Biochemist: How does a minibinder grip a surface where aromatic rings lie among acidic and polar groups that are costly to strip of water? That is the problem at this site on gluconokinase from Cytophagia.

The target is: MSKKRLIIVMGISGSGKSTIGKLLSDRIGIPFLDADDFHPSENIKKMSRGTPLDDDDRWPWLGAIVEYVLQSHRDSFVLACSALKESYRDYLNQRLDNQYVYLKLTYEEGVARLSSRENHFMPASLVKSQLNTLEEPKDAVTFNAKQSPTEIISLATEHFADFI

The starting binder is: MLKIDIENPEDRALAREKSEEFLAARGLTEDDVEEVKAEYRIPSAGDERNPFFMINLHLKTGKKLYLVFRKPLPQ

Computed backbone of the complex, before any changes:
């Protein structure tokens, strides 16, 4: 198979995507990517002003991630990406061979996590907005974000043993 | 010719070549491009920290295209 493969750790802000993604990457020995590294500066400025990205901003961003992966000498990656809409996941699935880890977070848990971080500019309204956008995946390995990272990584590693 | 703001002339030439190929594959030429912005990135985390260029092609139609490419590894 010539398709590159991703294990995509998805969820809303505060769900632990980057933390879990890095730990999983270290455990299974494939490289980690953060999807936010692929936003152009204009998207970053838009988000920092509180303006939501539209699809015209997101499709090229997803395309950049795919192009980066396809050009690598590595065959597999762990990617931290919110991937909240099914259409975004479909875009990636049509181009790469992907599996999903969904870190599920309730509204109350999201607010608690964001208010305890140094990024106090991520208010409860952001949590609600992201949950309203989220179309929960049907084919993901799902964990509650409350589960310990050690437990999540142990179970995810077992699930993806044959994928890598 | 596309104006690409990359200081290193070899990287600039490669970026221009890659941009022209990318546009041609989509039935486009440099005449369709309003503005080009180049950004140099090092991935923030992970084992693979290979730098890459992001070339933002803003078309006259208003559409945005993002091309990424990595420097070739030394022979």
């Amino acid at each position: 198979m010539s398709k590159k493969r991703l294990i995509i750790v998805m969820g809303i802000s505060g769900s632990g995507k980057s933390t879990i993604g890095k730990l999983l990457s270290d455990r299974i020995g494939i490289p980690f990517l953060d999807a936010d590294d692929f936003h152009p500066s204009e998207n970053i400025k838009k988000m920092s002003r509180g303006t939501p990205l539209d699809d015209d901003d997101r499709w090229p961003w997803l395309g950049a991630i795919v192009e980066y992966v396809l050009q690598s000498h590595r065959d597999s990656f762990v990617l931290a990406c919110s991937a909240l809409k099914e259409s975004y996941r479909d875009y990636l699935n049509q181009r790469l061979d992907n599996q999903y880890v969904y870190l599920k977070l309730t509204y109350e848990e999201g607010v608690a996590r964001l208010s305890s971080r140094e990024n106090h500019f991520m208010p409860a309204s952001l949590v609600k907005s992201q949950l309203n956008t989220l179309e929960e995946p049907k084919d993901a390995v799902t964990f509650n974000a409350k589960q310990s990272p050690t437990e999540i990584i142990s179970l995810a590693t077992e699930h993806f043993a044959d994928f890598i | 010719m596309l104006k690409i703001d990359i200081e290193n002339p070899e990287d600039r030439a490669l970026a221009r070549e890659k941009s022209e190929e990318f546009l041609a594959a989509r039935g486009l030429t440099e005449d369709d491009v309003e503005e080009v912005k180049a950004e140099y990135r090092i991935p923030s985390a992970g084992d693979e920290r290979n730098p890459f260029f992001m070339i933002n092609l803003h078309l006259k139609t208003g559409k945005k295209l993002y091309l990424v490419f990595r420097k070739p590894l030394p022979q």

Structural biologist: Every structure and binding effect we discuss is a model prediction, not an experimental finding. Each variant is built on and compared with the incumbent, the best design so far. Residues are the binder's unless assigned to the target.

Biochemist: Ala13, in the first helix, makes no steady target contact. How would A13R change the interaction?

Structural biologist: It likely wouldn't change predicted binding, so the incumbent stays. Arginine finds no lasting partner on the target either.

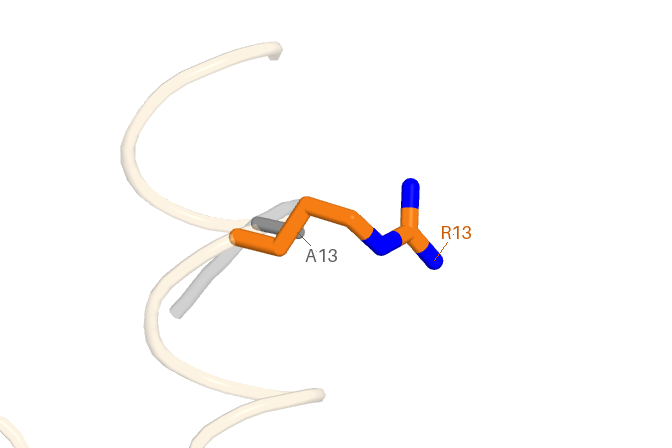
A13R, with no target residue near enough to draw; close-ups show old side chains in gray, new ones in orange and target residues in blue. Dashes in these pictures mark polar contacts in a single prediction; only those that persist from model to model count as bonds in the text.

Biochemist: Phe52, on strand two, rests against target Phe38 and Tyr68. Arg70, on strand three, touches target Ser72 and hydrogen-bonds to target Tyr68 and, through its backbone, Gln71. True or false: F52Y with R70K changes binding very little.

Structural biologist: False; predicted binding deteriorates sharply. No reliable pose emerges, and neither substitution can be singled out.

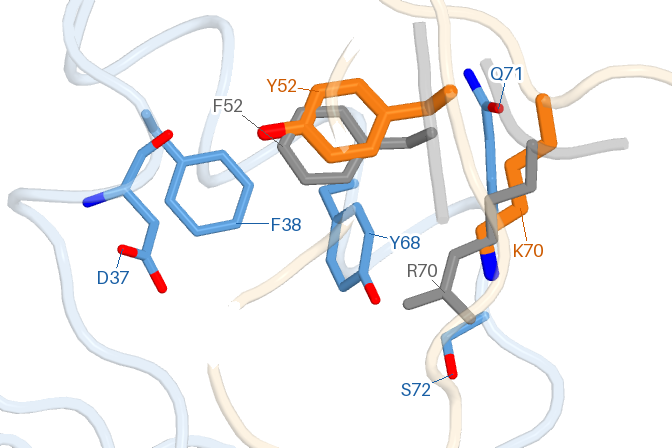
F52Y and R70K with target Phe38, Tyr68 and Gln71.

Biochemist: Characterise the effect of F52Y with R70H, at those same contacts.

Structural biologist: Unfavourable: modelled binding suffers. The binder's placement is again uncertain, so contacts offer no explanation.

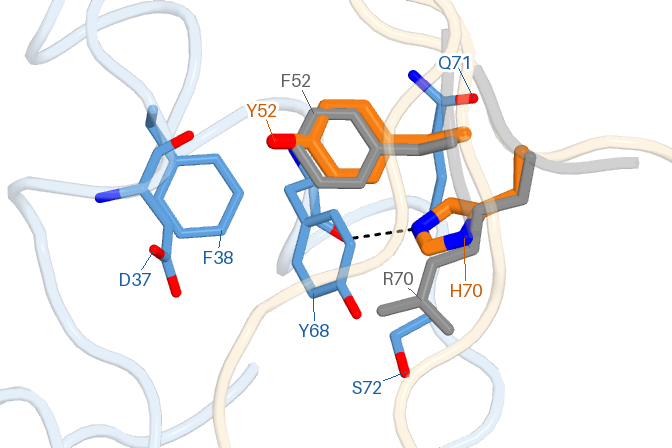
F52Y and R70H beside target Phe38, Tyr68 and Ser72.

Biochemist: D32N alters a loop residue without steady target contact, while R70I replaces that arginine beside target Tyr68. Better binder, worse or equivalent?

Structural biologist: A far better predicted binder, and the new incumbent. Ile70 lies against target Tyr68, Gln71 and Ser72, keeping the backbone bond. Pro43 and Asn50 gain contacts with target Tyr68, though Lys64 loses its salt bridge to target Glu42. A compact hydrophobe plausibly suits this patch, but R70I is never tested alone.

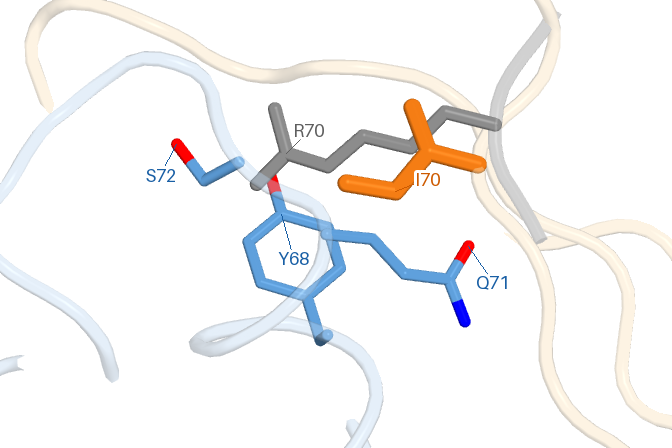
R70I with target Tyr68, Gln71 and Ser72.

Biochemist: Does F52Y alone, against target Phe38 and Tyr68, weaken the interaction?

Structural biologist: Yes, greatly, the model says. Tyr52 keeps both ring contacts and adds a hydrogen bond to target Asp37's backbone. Perhaps that bond cannot repay the cost of burying a hydroxyl.

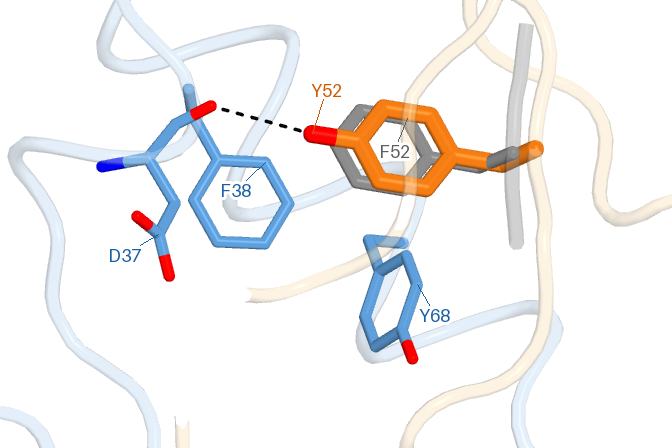
F52Y with target Asp37, Phe38 and Tyr68.

Biochemist: Loop residue Arg49 grazes target Tyr68, which Asn50 on strand two holds by packing and a backbone hydrogen bond. How would R49Y with N50Q change the interaction?

Structural biologist: They are expected to weaken it severely. Yet Tyr49 reaches target Phe32 and Leu33, and Gln50 bonds to target Ser72 and His73. These added contacts don't explain the loss.

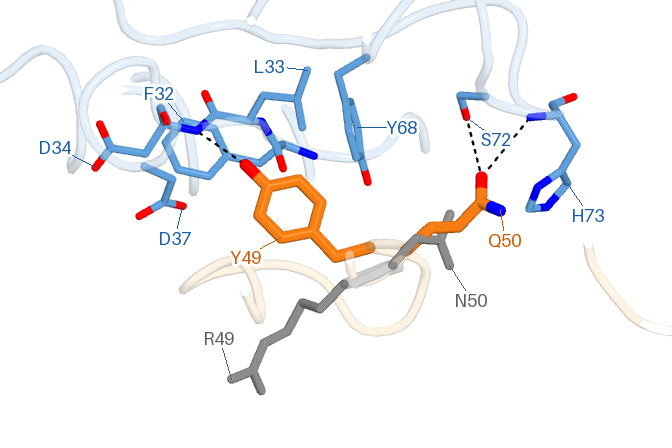
R49Y and N50Q with target Phe32, Leu33, Tyr68 and His73.

Biochemist: Phe69, on strand three, only brushes target Gln71. True or false: F69M changes binding very little.

Structural biologist: False; computed binding deteriorates. Methionine makes the same marginal contact, so the ring may matter for supporting the binder's own fold.

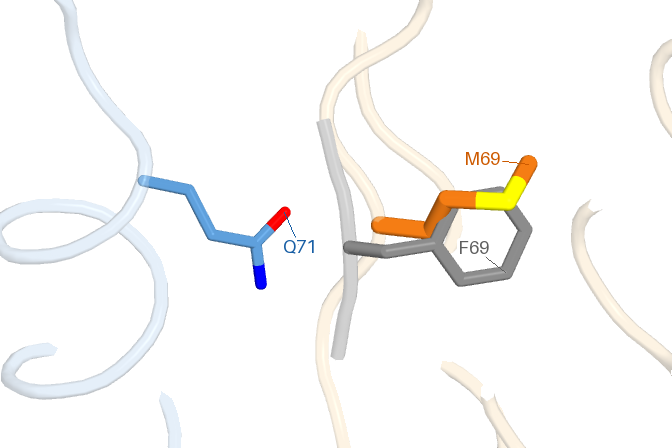
F69M near target Gln71.

Biochemist: Loop residue Pro43 and Ile70 both lean on target Tyr68. Characterise P43Y with I70L.

Structural biologist: Strongly unfavourable: predicted binding suffers, with no dependable pose. Losing proline's rigidity or isoleucine's shape could be responsible.

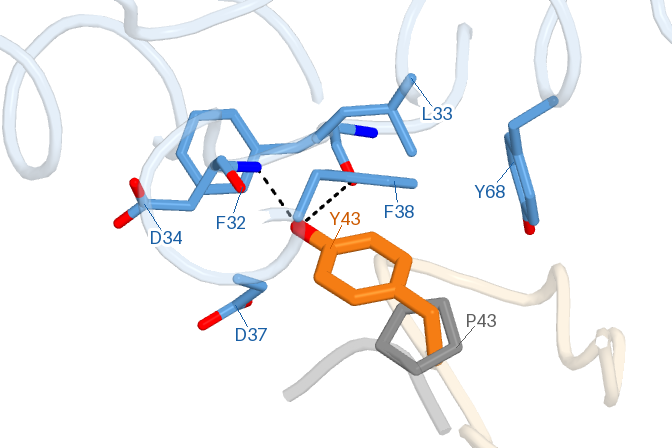
P43Y with target Phe32, Asp37, Phe38 and Tyr68.

Biochemist: Val68, on strand three, touches target Ala64 and Glu67; like Ile70, it bonds through its backbone to target Gln71. Evaluate V68M with I70K: better, worse or equivalent?

Structural biologist: A far worse predicted binder, which cannot be placed confidently. Lysine may fit poorly where isoleucine packs, though methionine could contribute.

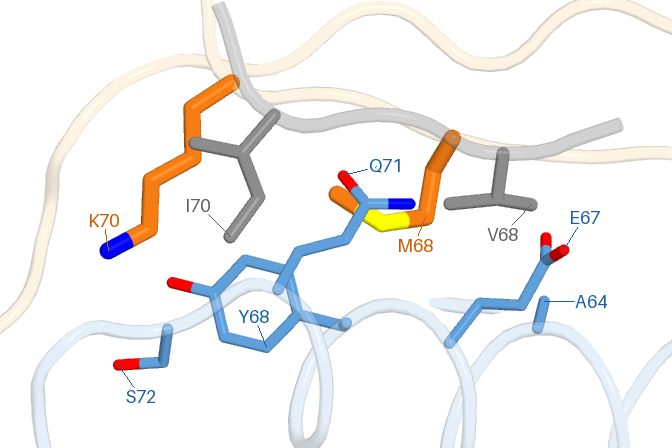
V68M and I70K with target Ala64, Glu67, Tyr68 and Gln71.

Biochemist: Arg41, on strand one, hydrogen-bonds to the target backbone at Asp37 and His39, and Asn50 holds target Tyr68. Does R41H with N50V weaken the interaction?

Structural biologist: Yes, it weakens in the model. Val50 preserves the old contacts, but His41 loses the bond to target His39. Histidine probably lacks arginine's reach, although the pair leaves the cause open.

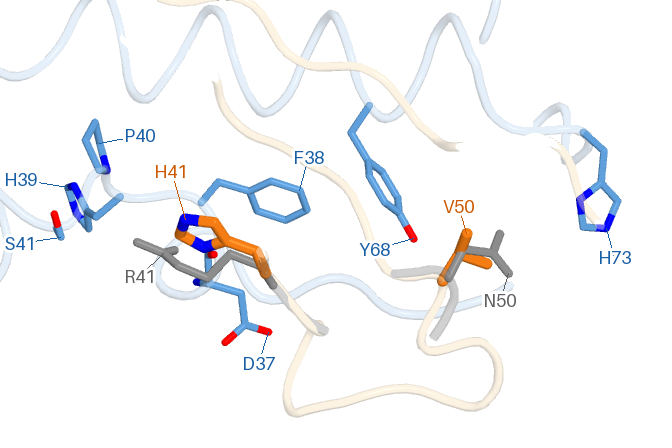
R41H and N50V with target Asp37, His39 and Tyr68.

Biochemist: How would V68F, over target Ala64 and Glu67, change the interaction?

Structural biologist: It is predicted to strengthen it, and this variant becomes the incumbent. Phe68 retains valine's contacts and also reaches target Tyr68. The larger ring likely covers the target helix more fully.

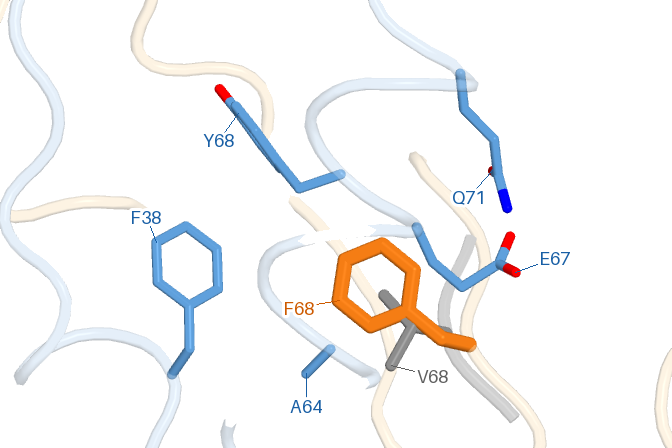
V68F with target Ala64, Glu67, Tyr68 and Gln71.

Biochemist: Met54, on strand two, meets target Phe38, while Ile70 meets target Tyr68 and Gln71. True or false: M54V with I70Y changes binding very little.

Structural biologist: False; modelled binding deteriorates steeply, leaving no trustworthy pose. Valine may be too short, or tyrosine too bulky.

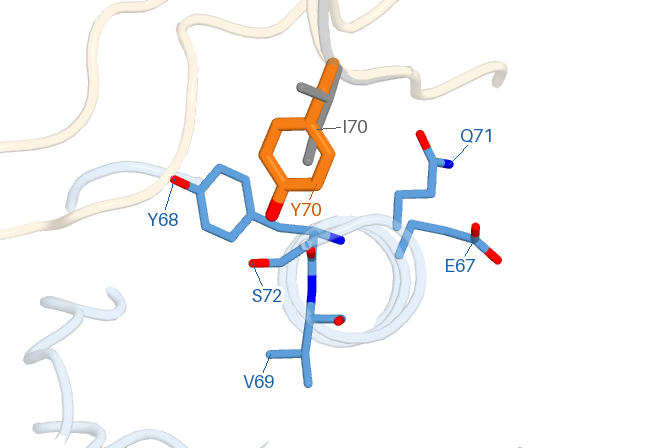
I70Y laid onto the earlier design's pose, with target Tyr68, Gln71 and Ser72.

Biochemist: On strand two, Pro51 has no steady target contact and Asn56 skims target Glu42. Characterise P51L with N56Q.

Structural biologist: Favourable: predicted binding improves, and both enter the incumbent. Neither gains contacts itself. Instead, Pro43 meets target Phe38, Ala45 trades target Phe32 for Tyr68, and Glu48 bonds to that tyrosine, while Ser44 releases target Asp37. Removing a strand proline may let the adjoining loop resettle, but that substitution isn't isolated.

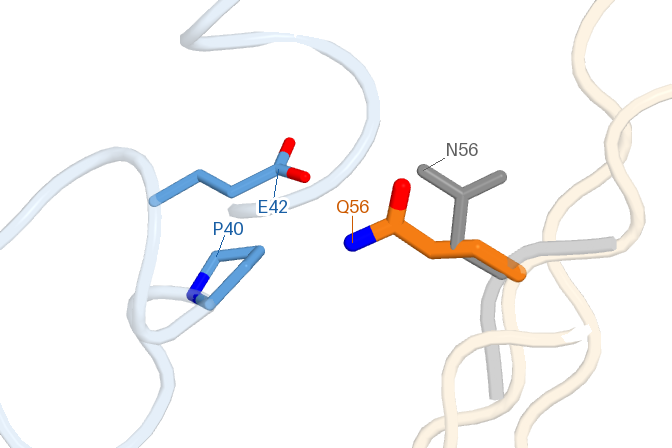
N56Q near target Pro40 and Glu42.

Biochemist: Loop residue Glu48 hydrogen-bonds to target Tyr68, Ser72 and His73's backbone. Tyr66, on strand three, covers target Pro60. Evaluate E48R with Y66N.

Structural biologist: A worse binder, by prediction. Asn66 still touches the proline, but Arg48 holds nothing steadily on the target. Arginine cannot accept hydrogen bonds as glutamate does, which may explain part of the loss.

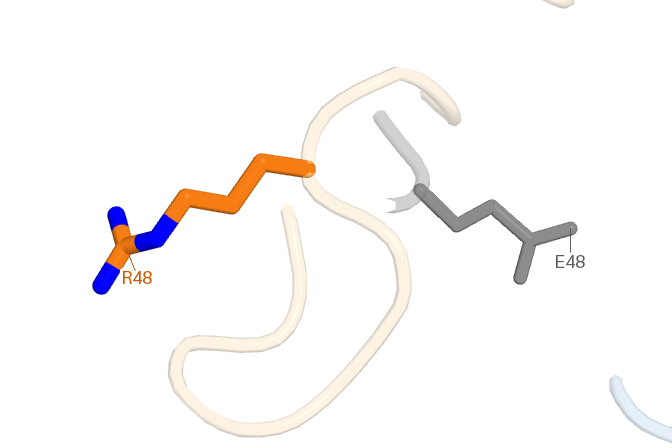
E48R, with the old binder laid onto the new pose and no target residue close enough to draw.

Biochemist: Ala45, in that loop, sits against target Tyr68. Does A45E weaken the interaction?

Structural biologist: Yes, the computed interaction weakens. Glu45 merely grazes target Lys22 and Phe32, and Glu48 loses its bond to target Tyr68. A larger, charged group seems unable to tuck in as alanine does.

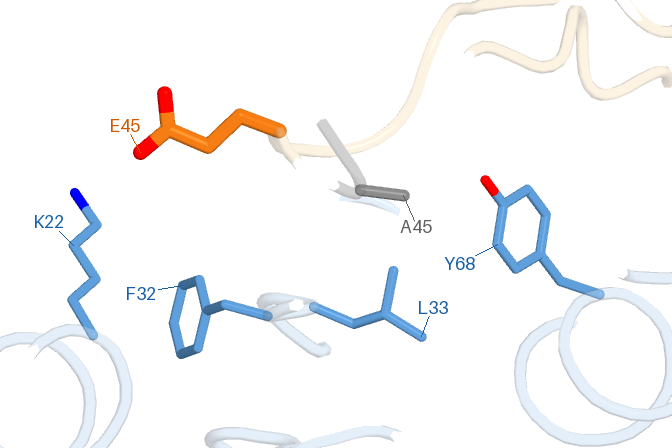
A45E with target Lys22, Phe32 and Tyr68.

Biochemist: Glu39, on strand one, hydrogen-bonds to target Ser41's side chain and backbone, and Tyr66 covers target Pro60. How would E39P with Y66N change the interaction?

Structural biologist: They would weaken predicted binding greatly. No pose is convincing, but proline cannot make glutamate's bonds and might distort the strand; losing tyrosine could also hurt.

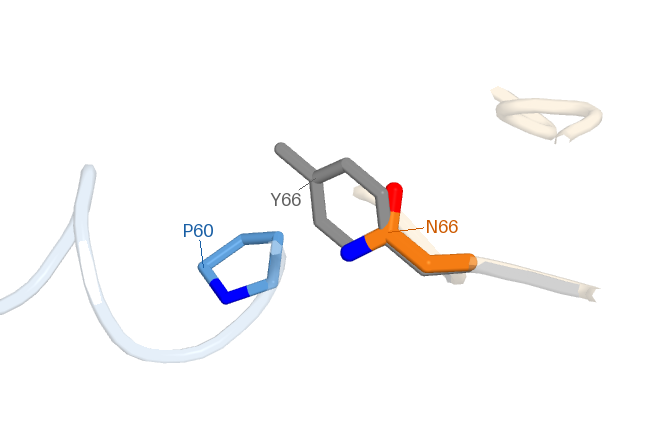
Y66N laid onto the earlier design's pose, with target Pro60.

Biochemist: True or false: E39F with Y66W, at those same contacts, changes binding very little.

Structural biologist: False; expected binding deteriorates badly. Trp66 spans target Pro40 and Pro60, while Met54 loses target Pro40. Phe39 touches target Ser41 without hydrogen bonds, suggesting that bulk is a poor replacement for them.

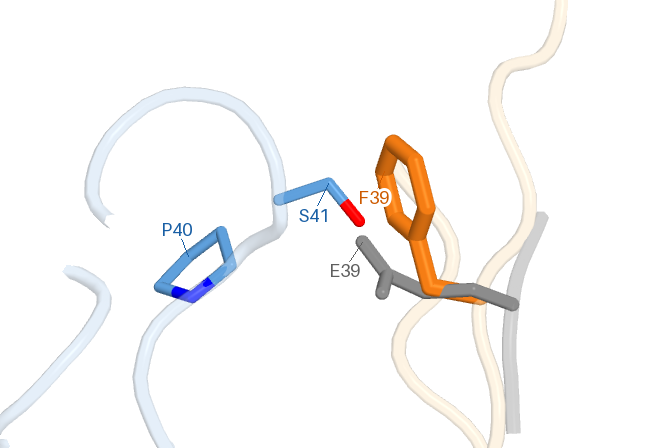
E39F with target Pro40 and Ser41.

Biochemist: Which design comes out best?

Structural biologist: The incumbent carrying D32N, P51L, N56Q, V68F and R70I. It has a confidently modelled interface and is predicted to bind far better than the start.

Its sequence is: MLKIDIENPEDRALAREKSEEFLAARGLTEDNVEEVKAEYRIPSAGDERNLFFMIQLHLKTGKKLYLFFIKPLPQ

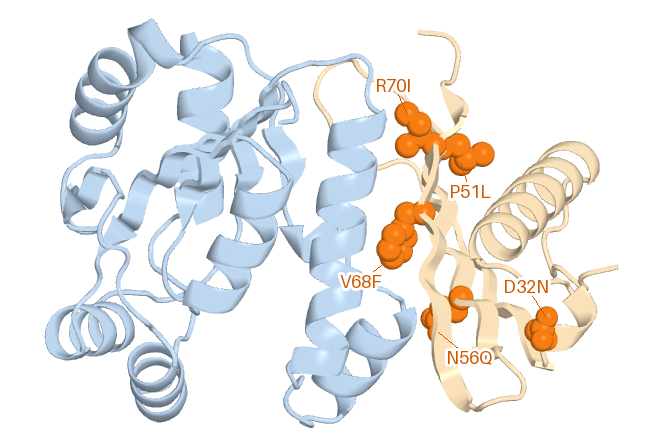
The final complex, target pale blue and binder pale orange, with side chains that differ from the start as orange spheres.

Biochemist: What does this target want from a binder?

Structural biologist: The predictions favour a nonpolar centre around target Phe38, Ala64 and Tyr68: phenylalanines at binder positions 52 and 68, isoleucine at 70, and compact Pro43 and Ala45. Met54 and Tyr66 cover target Pro40 and Pro60. Around these, they favour hydrogen-bonding side chains: Glu39 for target Ser41, Arg41 for the target backbone, and Glu48 and Asn50 for target Tyr68, with Lys37 pairing with target Glu42.

Single substitutions argue against a hydroxyl at 52, glutamate at 45 and methionine at 69. Paired ones suggest, less firmly, keeping both glutamates and Ile70, and avoiding proline at 51. Extra contacts alone do not ensure better predicted binding.